An antibody Fv against an Actinomycetes winged helix protein

The starting design is an antibody Fv modeled against a winged helix DNA-binding domain-containing protein from Actinomycetes. It sits across helices and strands of the target, with the heavy chain making most of the contacts. All structures and changes in binding described here are computed, and none has been checked by experiment.

Target sequence: MNSTNRRHPRLDLNPAFTNPLRFSLMAALSGAESLTFKYARDFLDTTDSTLSKHISALEELGYVQVSKGFAGKFPQTSIKLSGAGKRAWRDHLDVLRAIAQSGPAPS

Starting design: VH: EVTLKESGPALVKPTQTLTLTCTFSGFSKDDLFPVIGWIRQPPGKALEWLANIYLSDKKYYNPSLKNRLTISKDTSKNQVVLTMTNMDPVDTATYYCARSAVKSFNVWGQGTMVTVSS VL: DIQMTQSPSSLSASVGDRVTITCLASEDIYGQLAWYQQKPGKAPKLLIYAAYRLQSGVPSRFSGSGSGTDYTLTISSLQPEDFATYYCQQAMKFPLTFGGGTKVEIK

Structure prediction before any mutation:
């Protein structure tokens, strides 16, 4: 059955990715197999506590997976996108692209 | 396709400890470990969330049942285990494990009915 | 804890009817709401997540809407296979909580 259910593409934005730091973390993770916590913190110019809060929020949503281990004798935390995180990120970028293209046609 | 299956006893006596195992397979190679939650449903009643566990070993429990629930994982066996102590007839329910995504549950096991009676 | 109040508790409808089910959260959940369908003797099946995003494989006659505390599931044209119980669930914060359910019966 044909539907006239048109919706502005902004309604499909993922609110989990609107925070600038979290957006940047997702972008960094999408370009790598994984990142260490220390590398991500330094790359994003943030603090341990702030980064930890964003990683926890993304973990709760199932978008990142957090592995804990050791580099020699020191604890090391690594973060990677899950399959769901990769899909959610791709979908979010597609929505942003659709928004950028959704205005009245300039002619 | 991802699948999950619950296993455990169908009958438990009051005061005993219930142990349920969720065995899962078919997850993407991109995922190190699925986020697993447990939900129960008493006969004819609404769904009730029990617990979630993450790869980091971070765990969340329904506070109305805190101190009775323990959730753990065995990544080598693709299993998640839920224990619930001091069972009571009011705990009679179907128990489900489910894969969590965005704090929603997108894949469910078939459920296992647990009856608590003398 | 966030309480979810679902209404109606049951309804009777005919094939082809437009059916709406409402879910009221005790506080703002920022669109973090899921809808499930459950048939007798079966596990619940996710229909909608994030208030309006359709889960893969779910027919387009199902839609979700709402914001803040008020959310709605709509079945645009009820089919014989849609007779089931429907649950909402807030996905905003732990503990995760479900509505009481809405049983949709054939008239």
């Amino acid at each position: 059955m044909n539907s006239t259910n048109r919706r502005h593409p902004r309604l499909d934005l993922n609110p989990a990715f609107t925070n600038p730091l979290r957006f940047s973390l997702m972008a960094a993770l999408s370009g790598a197999e994984s990142l260490t916590f220390k590398y991500a913190r330094d790359f994003l110019d943030t603090t341990d506590s702030t980064l930890s809060k964003h990683i926890s929020a993304l973990e709760e949503l199932g978008y990142v997976q957090v592995s804990k281990g050791f580099a020699g004798k020191f604890p090391q935390t690594s973060i990677k996108l899950s399959g769901a995180g990769k899909r959610a990120w791709r979908d979010h970028l597609d929505v942003l692209r659709a928004i950028a293209q959704s205005g009245p046609a300039p002619s | 396709e991802v699948t999950l299956k619950e296993s455990g006893p169908a009958l438990v006596k009051p005061t005993q400890t219930l142990t349920l195992t969720c065995t899962f397979s078919g997850f993407s190679k991109d995922d190190l470990f699925p986020v697993i939650g447990w939900i129960r449903q008493p006969p004819g009643k609404a769904l009730e969330w029990l617990a979630n566990i993450y790869l980091s070993d971070k765990k969340y429990y329904n506070p109305s049942l805190k101190n009775r629930l323990t959730i753990s994982k065995d990544t080598s066996k693709n299993q998640v285990v839920l224990t619930m102590t001091n069972m009571d007839p009011v705990d009679t329910a179907t128990y489900y494990c489910a894969r969590s995504a965005v704090k929603s549950f997108n894949v469910w096991g078939q459920g296992t009915m647990v009856t608590v009676s003398s | 804890d966030i309480q979810m109040t679902q209404s109606p508790s049951s309804l009777s409808a005919s094939v082809g009817d437009r059916v709406t089910i409402t879910c009221l959260a005790s506080e703002d959940i920022y669109g973090q709401l899921a809808w499930y369908q459950q048939k007798p003797g079966k596990a619940p099946k996710l229909l909608i997540y994030a208030a309006y995003r359709l889960q893969s494989g779910v027919p387009s006659r199902f839609s979700g809407s709402g914001s803040g505390t008020d959310y709605t599931l709509t079945i645009s044209s009820l089919q014989p296979e849609d007779f089931a119980t429907y649950y909402c669930q807030q996905a905003m914060k732990f503990p995760l909580t479900f509505g009481g359910g809405t049983k949709v019966e054939i008239k």

H: and L: mark the antibody's heavy and light chains, and residues without a prefix belong to the target. Numbering is sequential along each chain and follows no antibody scheme.

CDR-H1 makes backbone hydrogen bonds to target Gln65 and Lys80, and a salt bridge to Lys86. CDR-H2 lies against the acidic helix residues Glu59 and Glu60 and the strand residues Gln65 and Val66. CDR-H3 meets Glu60, Leu61 and Tyr63, with H:Arg99 close to the similarly charged Arg87. On the light chain, L:Tyr52 rests against Arg7, Leu11 and Asp12, and L:Phe94 against Glu60. This Fv is the initial working design.

H:Lys58Tyr gives a large predicted loss. The CDR-H2 lysine donates a hydrogen bond to target Ser56, whereas the mutant cannot be placed reliably on the target. A rigid, neutral ring is probably a poor substitute for a flexible cation beside an acidic helix.

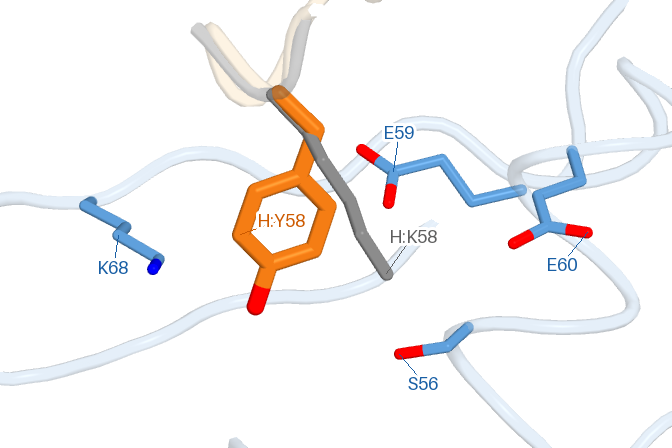
H:Lys58Tyr is overlaid on the working pose near Ser56, Glu59 and Glu60, with the old side chain gray, the new one orange and target residues blue. Only one of the repeated predictions is pictured each time, with dashes for its possible hydrogen bonds; the description keeps to bonds found in a majority of the models.

With L:Phe94Trp, predicted affinity is about the same. The CDR-L3 ring still lies against target Glu60, and the indole adds a hydrogen bond to it. That bond brings no evident benefit, so the working design keeps phenylalanine.

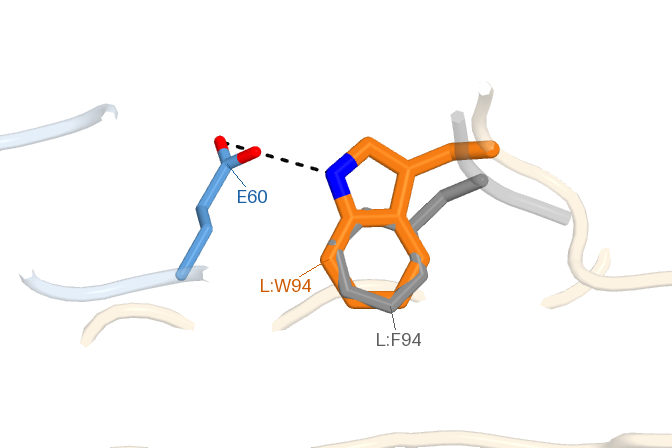
L:Phe94Trp is shown beside target Glu60.

For H:Asp30Tyr, predicted affinity is far lower. The CDR-H1 aspartate rests against target Lys86 and forms a salt bridge with it, while its backbone bonds to Lys80. The mutant has no dependable pose, but losing the charge pair is a plausible cause.

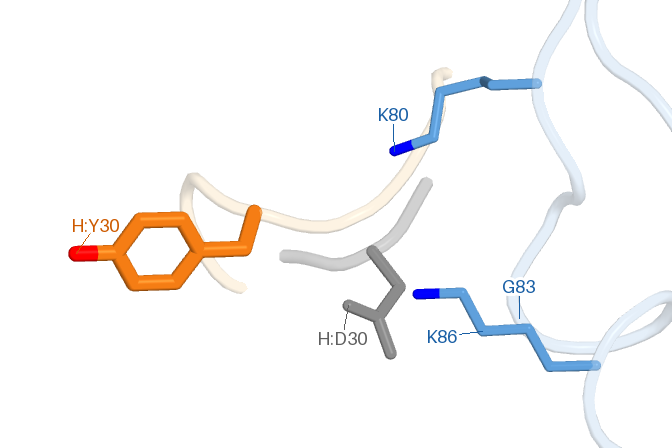
H:Asp30Tyr is overlaid on the working pose near target Lys80, Gly83 and Lys86.

H:Ser56Tyr brings a large predicted loss. This CDR-H2 serine hydrogen-bonds to target Glu59 and tucks against Val66, where helix and strand meet. With tyrosine the binding geometry is uncertain, and the ring may be too big for that space.

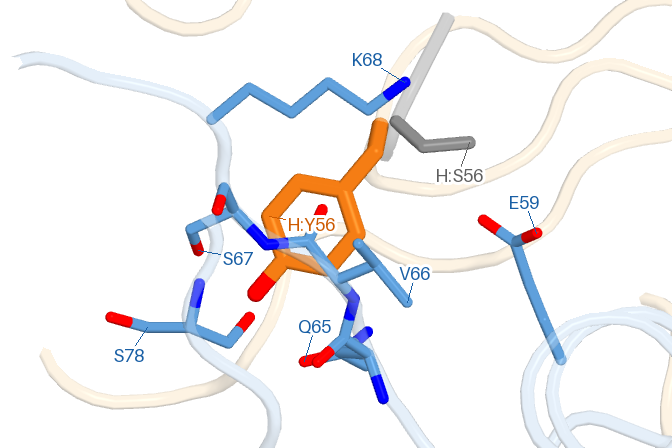
H:Ser56Tyr is overlaid on the working pose near target Glu59, Val66 and Lys68.

At the same position, H:Ser56Lys lowers predicted affinity sharply. Lysine could in principle pair with target Glu59, yet no convincing complex emerges. The serine's compact fit seems to matter more than a complementary charge.

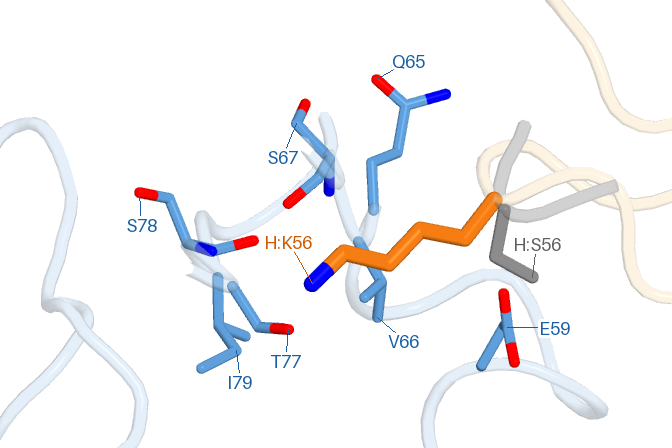
H:Ser56Lys is overlaid on the working pose near target Glu59, Gln65 and Val66.

H:Tyr60Arg gives a predicted gain and enters the working design. The CDR-H2 tyrosine leans on target Glu60 and hydrogen-bonds to it, and arginine replaces these contacts with a salt bridge. Nearby, H:Ser56 adds a backbone hydrogen bond to Glu59, while H:Lys58 bonds to the backbone of target Ser56 and settles against Glu60. H:Tyr54 loses its bond to the Glu60 backbone, and H:Lys103 its packing against that residue. On balance, the acidic helix appears to favor a cation here.

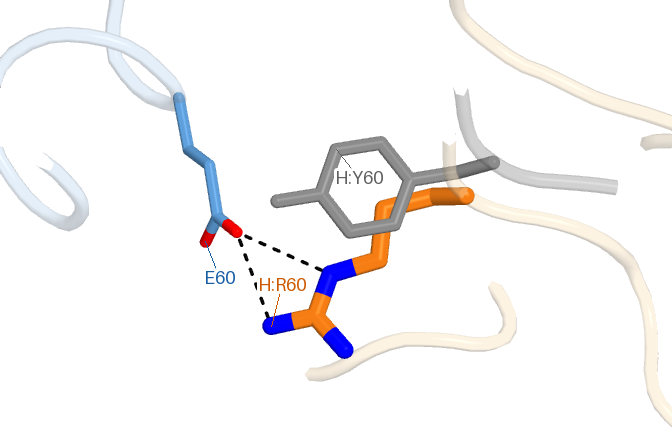
H:Tyr60Arg is shown beside target Glu60.

With H:Val102Glu, predicted affinity is higher, and the mutation is carried forward. Both CDR-H3 residues make a backbone-to-backbone hydrogen bond with target Leu61 and lie against Tyr63. Glutamate also hydrogen-bonds to Tyr63, and adding that bond with a fairly slender side chain may explain the gain.

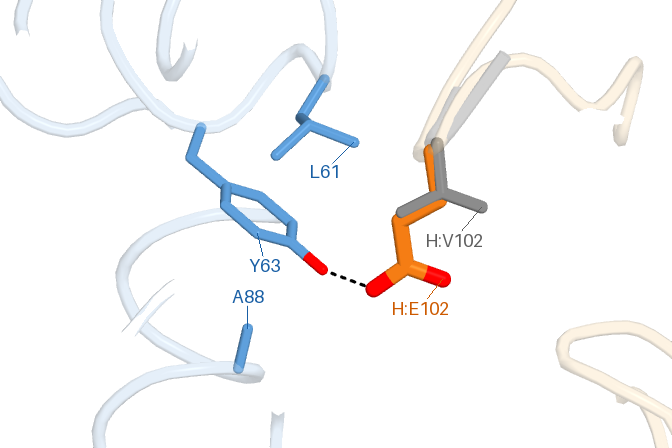
H:Val102Glu is shown with target Leu61, Tyr63 and Ala88.

H:Phe33Tyr produces a large predicted loss. The phenylalanine's backbone bonds to target Gln65, but tyrosine only grazes that residue, and neighboring H:Leu32 comes away from Lys80. The added hydroxyl may shift CDR-H1, which would let a small side-chain change break a backbone contact.

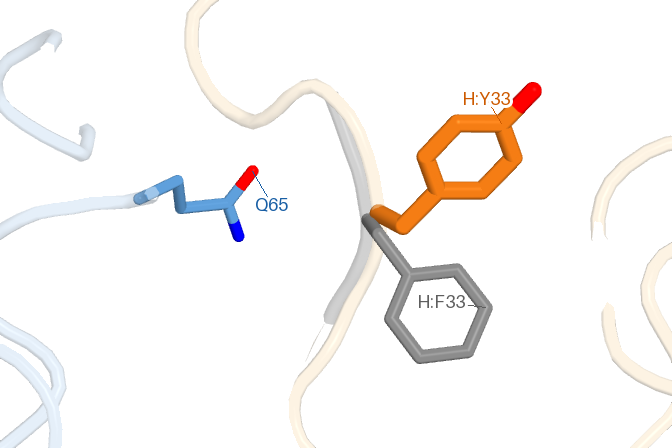
H:Phe33Tyr is shown beside target Gln65.

H:Ser56Tyr, now made in the updated working design, again gives far lower predicted affinity. The serine here bonds to target Glu59 through both side chain and backbone, and pairs its backbone with that of Val66. The mutant finds no reliable placement, suggesting that the intervening mutations have made no room for a ring.

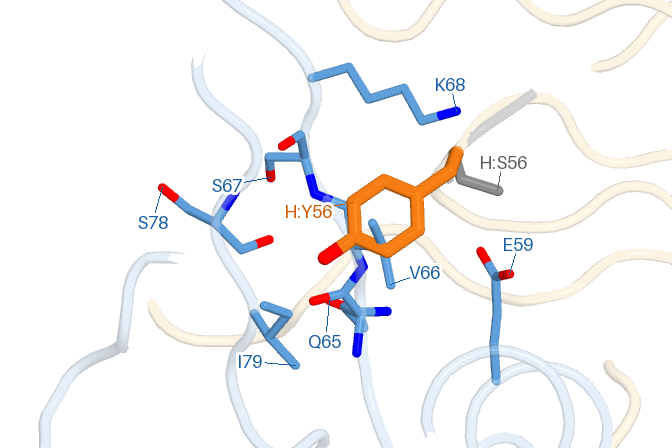
H:Ser56Tyr is overlaid on the working pose near target Glu59, Val66 and Ile79.

For H:Lys58His, the predicted loss is large. The lysine now forms salt bridges with target Glu59 and Glu60 and bonds to the side chain and backbone of target Ser56. The mutant's pose is too uncertain to read. Histidine is shorter and mostly neutral, so, like tyrosine, it probably cannot sustain this network.

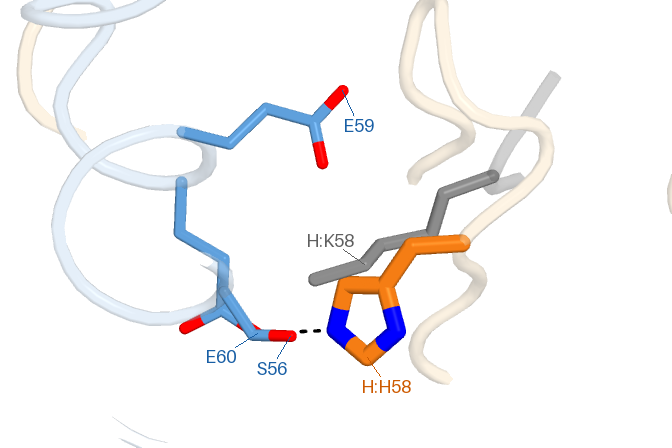
H:Lys58His is shown with target Ser56, Glu59 and Glu60.

H:Tyr54Asn leaves predicted affinity much lower. The CDR-H2 tyrosine lies across target Glu59 and Glu60, and no trustworthy pose is obtained with asparagine. A small amide presumably cannot cover the glutamates' methylene groups as the ring does.

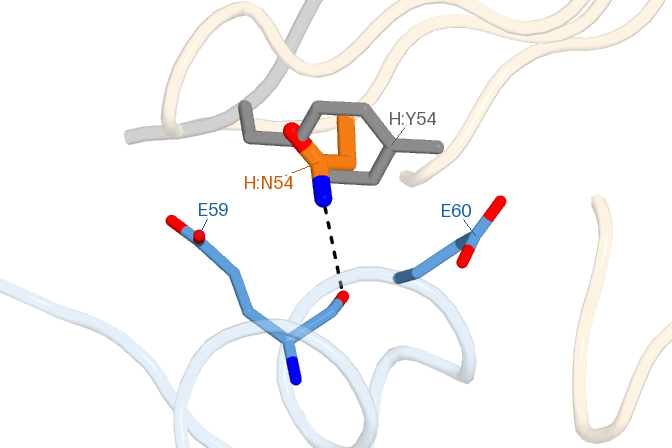
H:Tyr54Asn is shown with target Glu59 and Glu60.

H:Ala101Glu brings a predicted gain and joins the working design. The CDR-H3 alanine hardly reaches target Leu61, whereas glutamate rests against Ala84 and forms a salt bridge with Arg87. The likely benefit is that a nearly idle position now complements a basic residue, one that faces the positive H:Arg99 in the starting design.

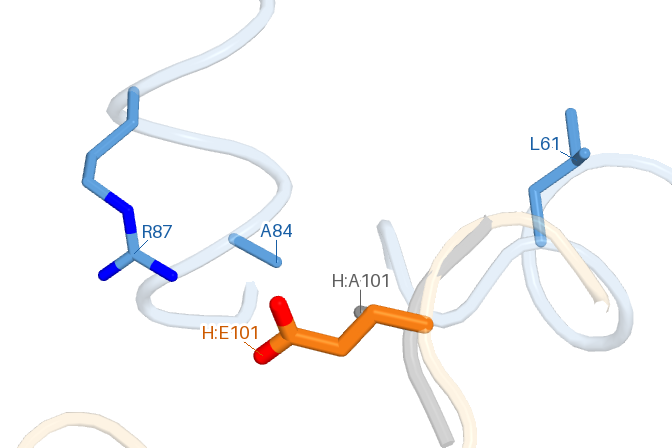
H:Ala101Glu is shown with target Leu61, Ala84 and Arg87.

With H:Ser56Arg, predicted affinity falls steeply. Arginine forms a salt bridge with target Glu59 and touches Val66, but the serine's hydrogen bonds to both are gone. H:Leu55 also leaves Gln65 and L:Tyr52 loses its bond to the Leu11 backbone, although H:Lys58 gains packing against Glu60. As with tyrosine and lysine, bulk appears to be the problem.

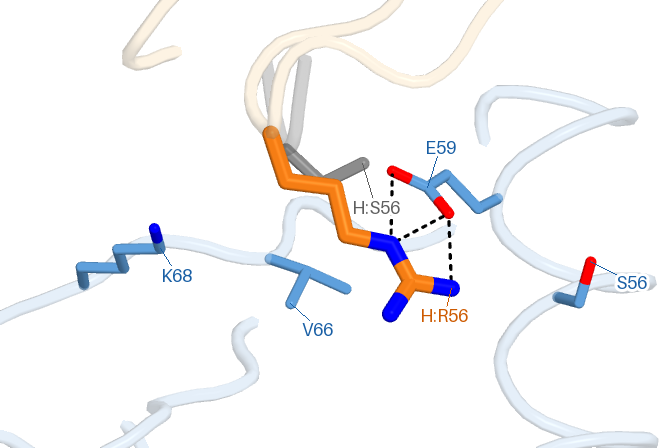
H:Ser56Arg is shown with target Ser56, Glu59, Val66 and Lys68.

H:Leu32Val leaves predicted affinity essentially unchanged. Valine preserves the CDR-H1 backbone bond to target Gln65 but no longer reaches Lys80, which suggests that this side-chain contact contributes little. Leucine stays in the working design.

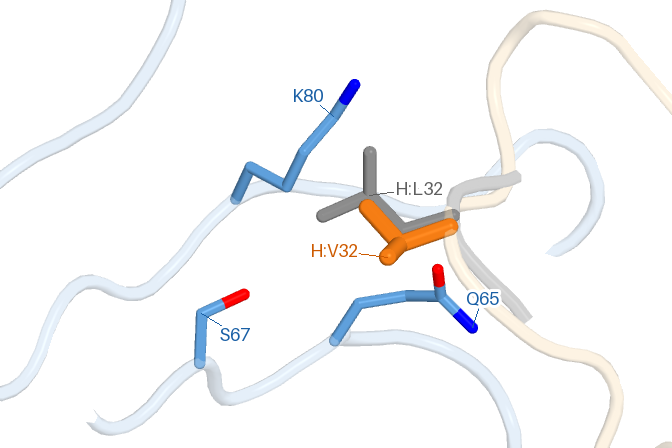
H:Leu32Val is shown with target Gln65, Ser67 and Lys80.

For H:Arg60Lys, predicted affinity holds about level. Lysine maintains the salt bridge with target Glu60, though H:Ser56 loses its backbone bond to Glu59. Positive charge seems to count for more than the shape of the group carrying it. Arginine is retained.

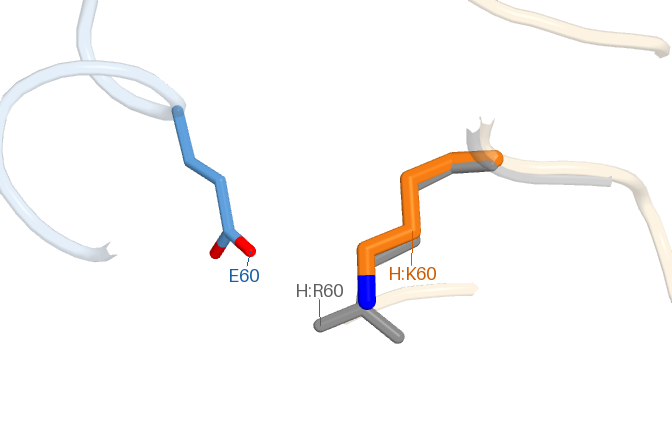
H:Arg60Lys is shown beside target Glu60.

H:Lys103Met makes no clear difference to predicted affinity. This CDR-H3 lysine pairs with target Glu60 in the starting design, but by now it only brushes Glu60 and Leu61. Methionine fits against Leu61, and H:Lys58 gains packing against Glu60. The charge appears dispensable in this setting, and the mutation is not carried forward.

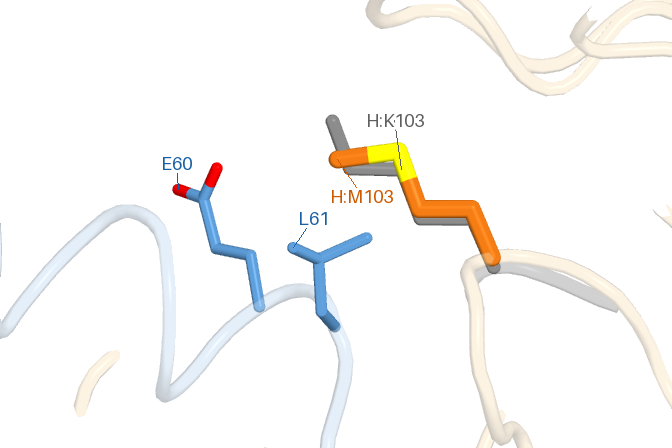
H:Lys103Met is shown with target Glu60 and Leu61.

H:Glu102Trp results in a predicted loss. Tryptophan keeps the backbone bond with target Leu61, still bonds to and touches Tyr63, and adds packing against Pro15 and Leu61. Elsewhere, L:Tyr52 loses a hydrogen bond to Asp12. The local contacts do not explain the loss, which may reflect the missing charge or the ring's bulk disturbing the light-chain contact.

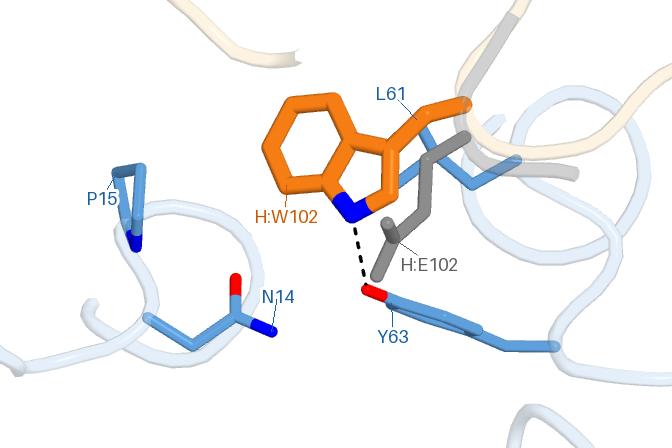
H:Glu102Trp is shown with target Pro15, Leu61 and Tyr63.

With H:Tyr54Leu, predicted affinity is lower. Leucine still lies against target Glu59 and Glu60, but H:Lys58 loses its bond to the backbone of target Ser56, and L:Tyr52 its bond to Asp12. The loss is milder than with asparagine, consistent with an aliphatic side chain replacing part of the ring's packing.

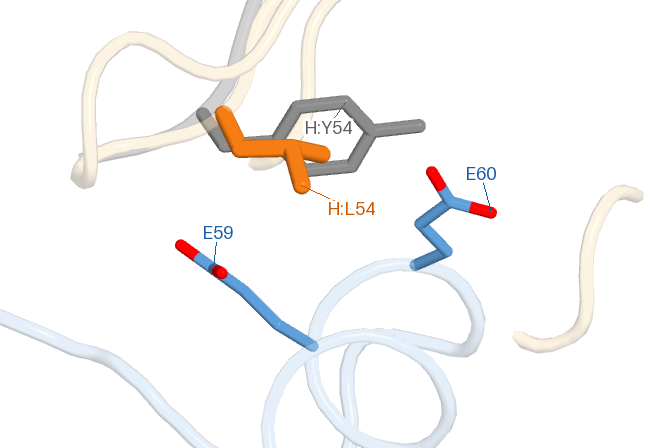
H:Tyr54Leu is shown with target Glu59 and Glu60.

The best design overall carries H:Tyr60Arg, H:Ala101Glu and H:Val102Glu, with the light chain unchanged. Its predicted affinity is far higher than that of the starting design, and its interface is modeled with confidence.

Final design: VH: EVTLKESGPALVKPTQTLTLTCTFSGFSKDDLFPVIGWIRQPPGKALEWLANIYLSDKKRYNPSLKNRLTISKDTSKNQVVLTMTNMDPVDTATYYCARSEEKSFNVWGQGTMVTVSS VL: DIQMTQSPSSLSASVGDRVTITCLASEDIYGQLAWYQQKPGKAPKLLIYAAYRLQSGVPSRFSGSGSGTDYTLTISSLQPEDFATYYCQQAMKFPLTFGGGTKVEIK

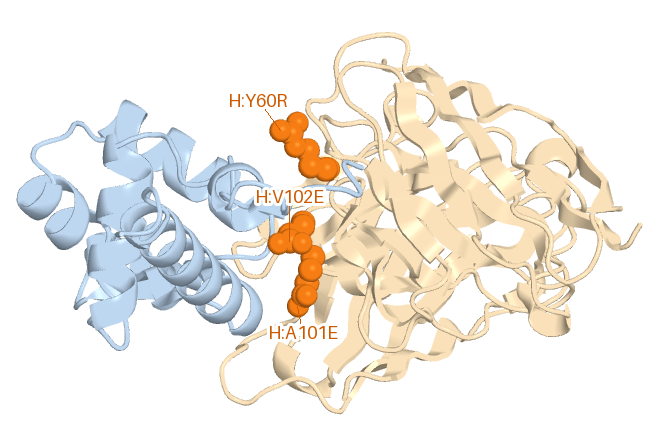
The final complex is shown with the target pale blue, the antibody pale orange and the side chains that differ from the start as orange spheres.

Against this target, the predictions favor matching charge patch by patch. The acidic Glu59 and Glu60 are best met by H:Lys58 and by arginine or lysine at H:60, with the aromatic H:Tyr54 lying across them. The basic Lys86 and Arg87 are best met by the acidic H:Asp30 and H:Glu101. Beside Tyr63, glutamate at H:102 is preferred to valine or tryptophan.

The predictions also favor preserving the close fit along the target strand, with a small hydrogen-bonding serine at H:56 beside Val66 and phenylalanine at H:33 beside Gln65. H:32, H:103 and L:94 tolerate the substitutions tried, without a predicted gain. The changes to avoid are bulk at H:56 even when it offers a salt bridge, a hydroxyl on the H:33 ring, neutral rings in place of the charges at H:30 and H:58, and smaller nonaromatic side chains at H:54.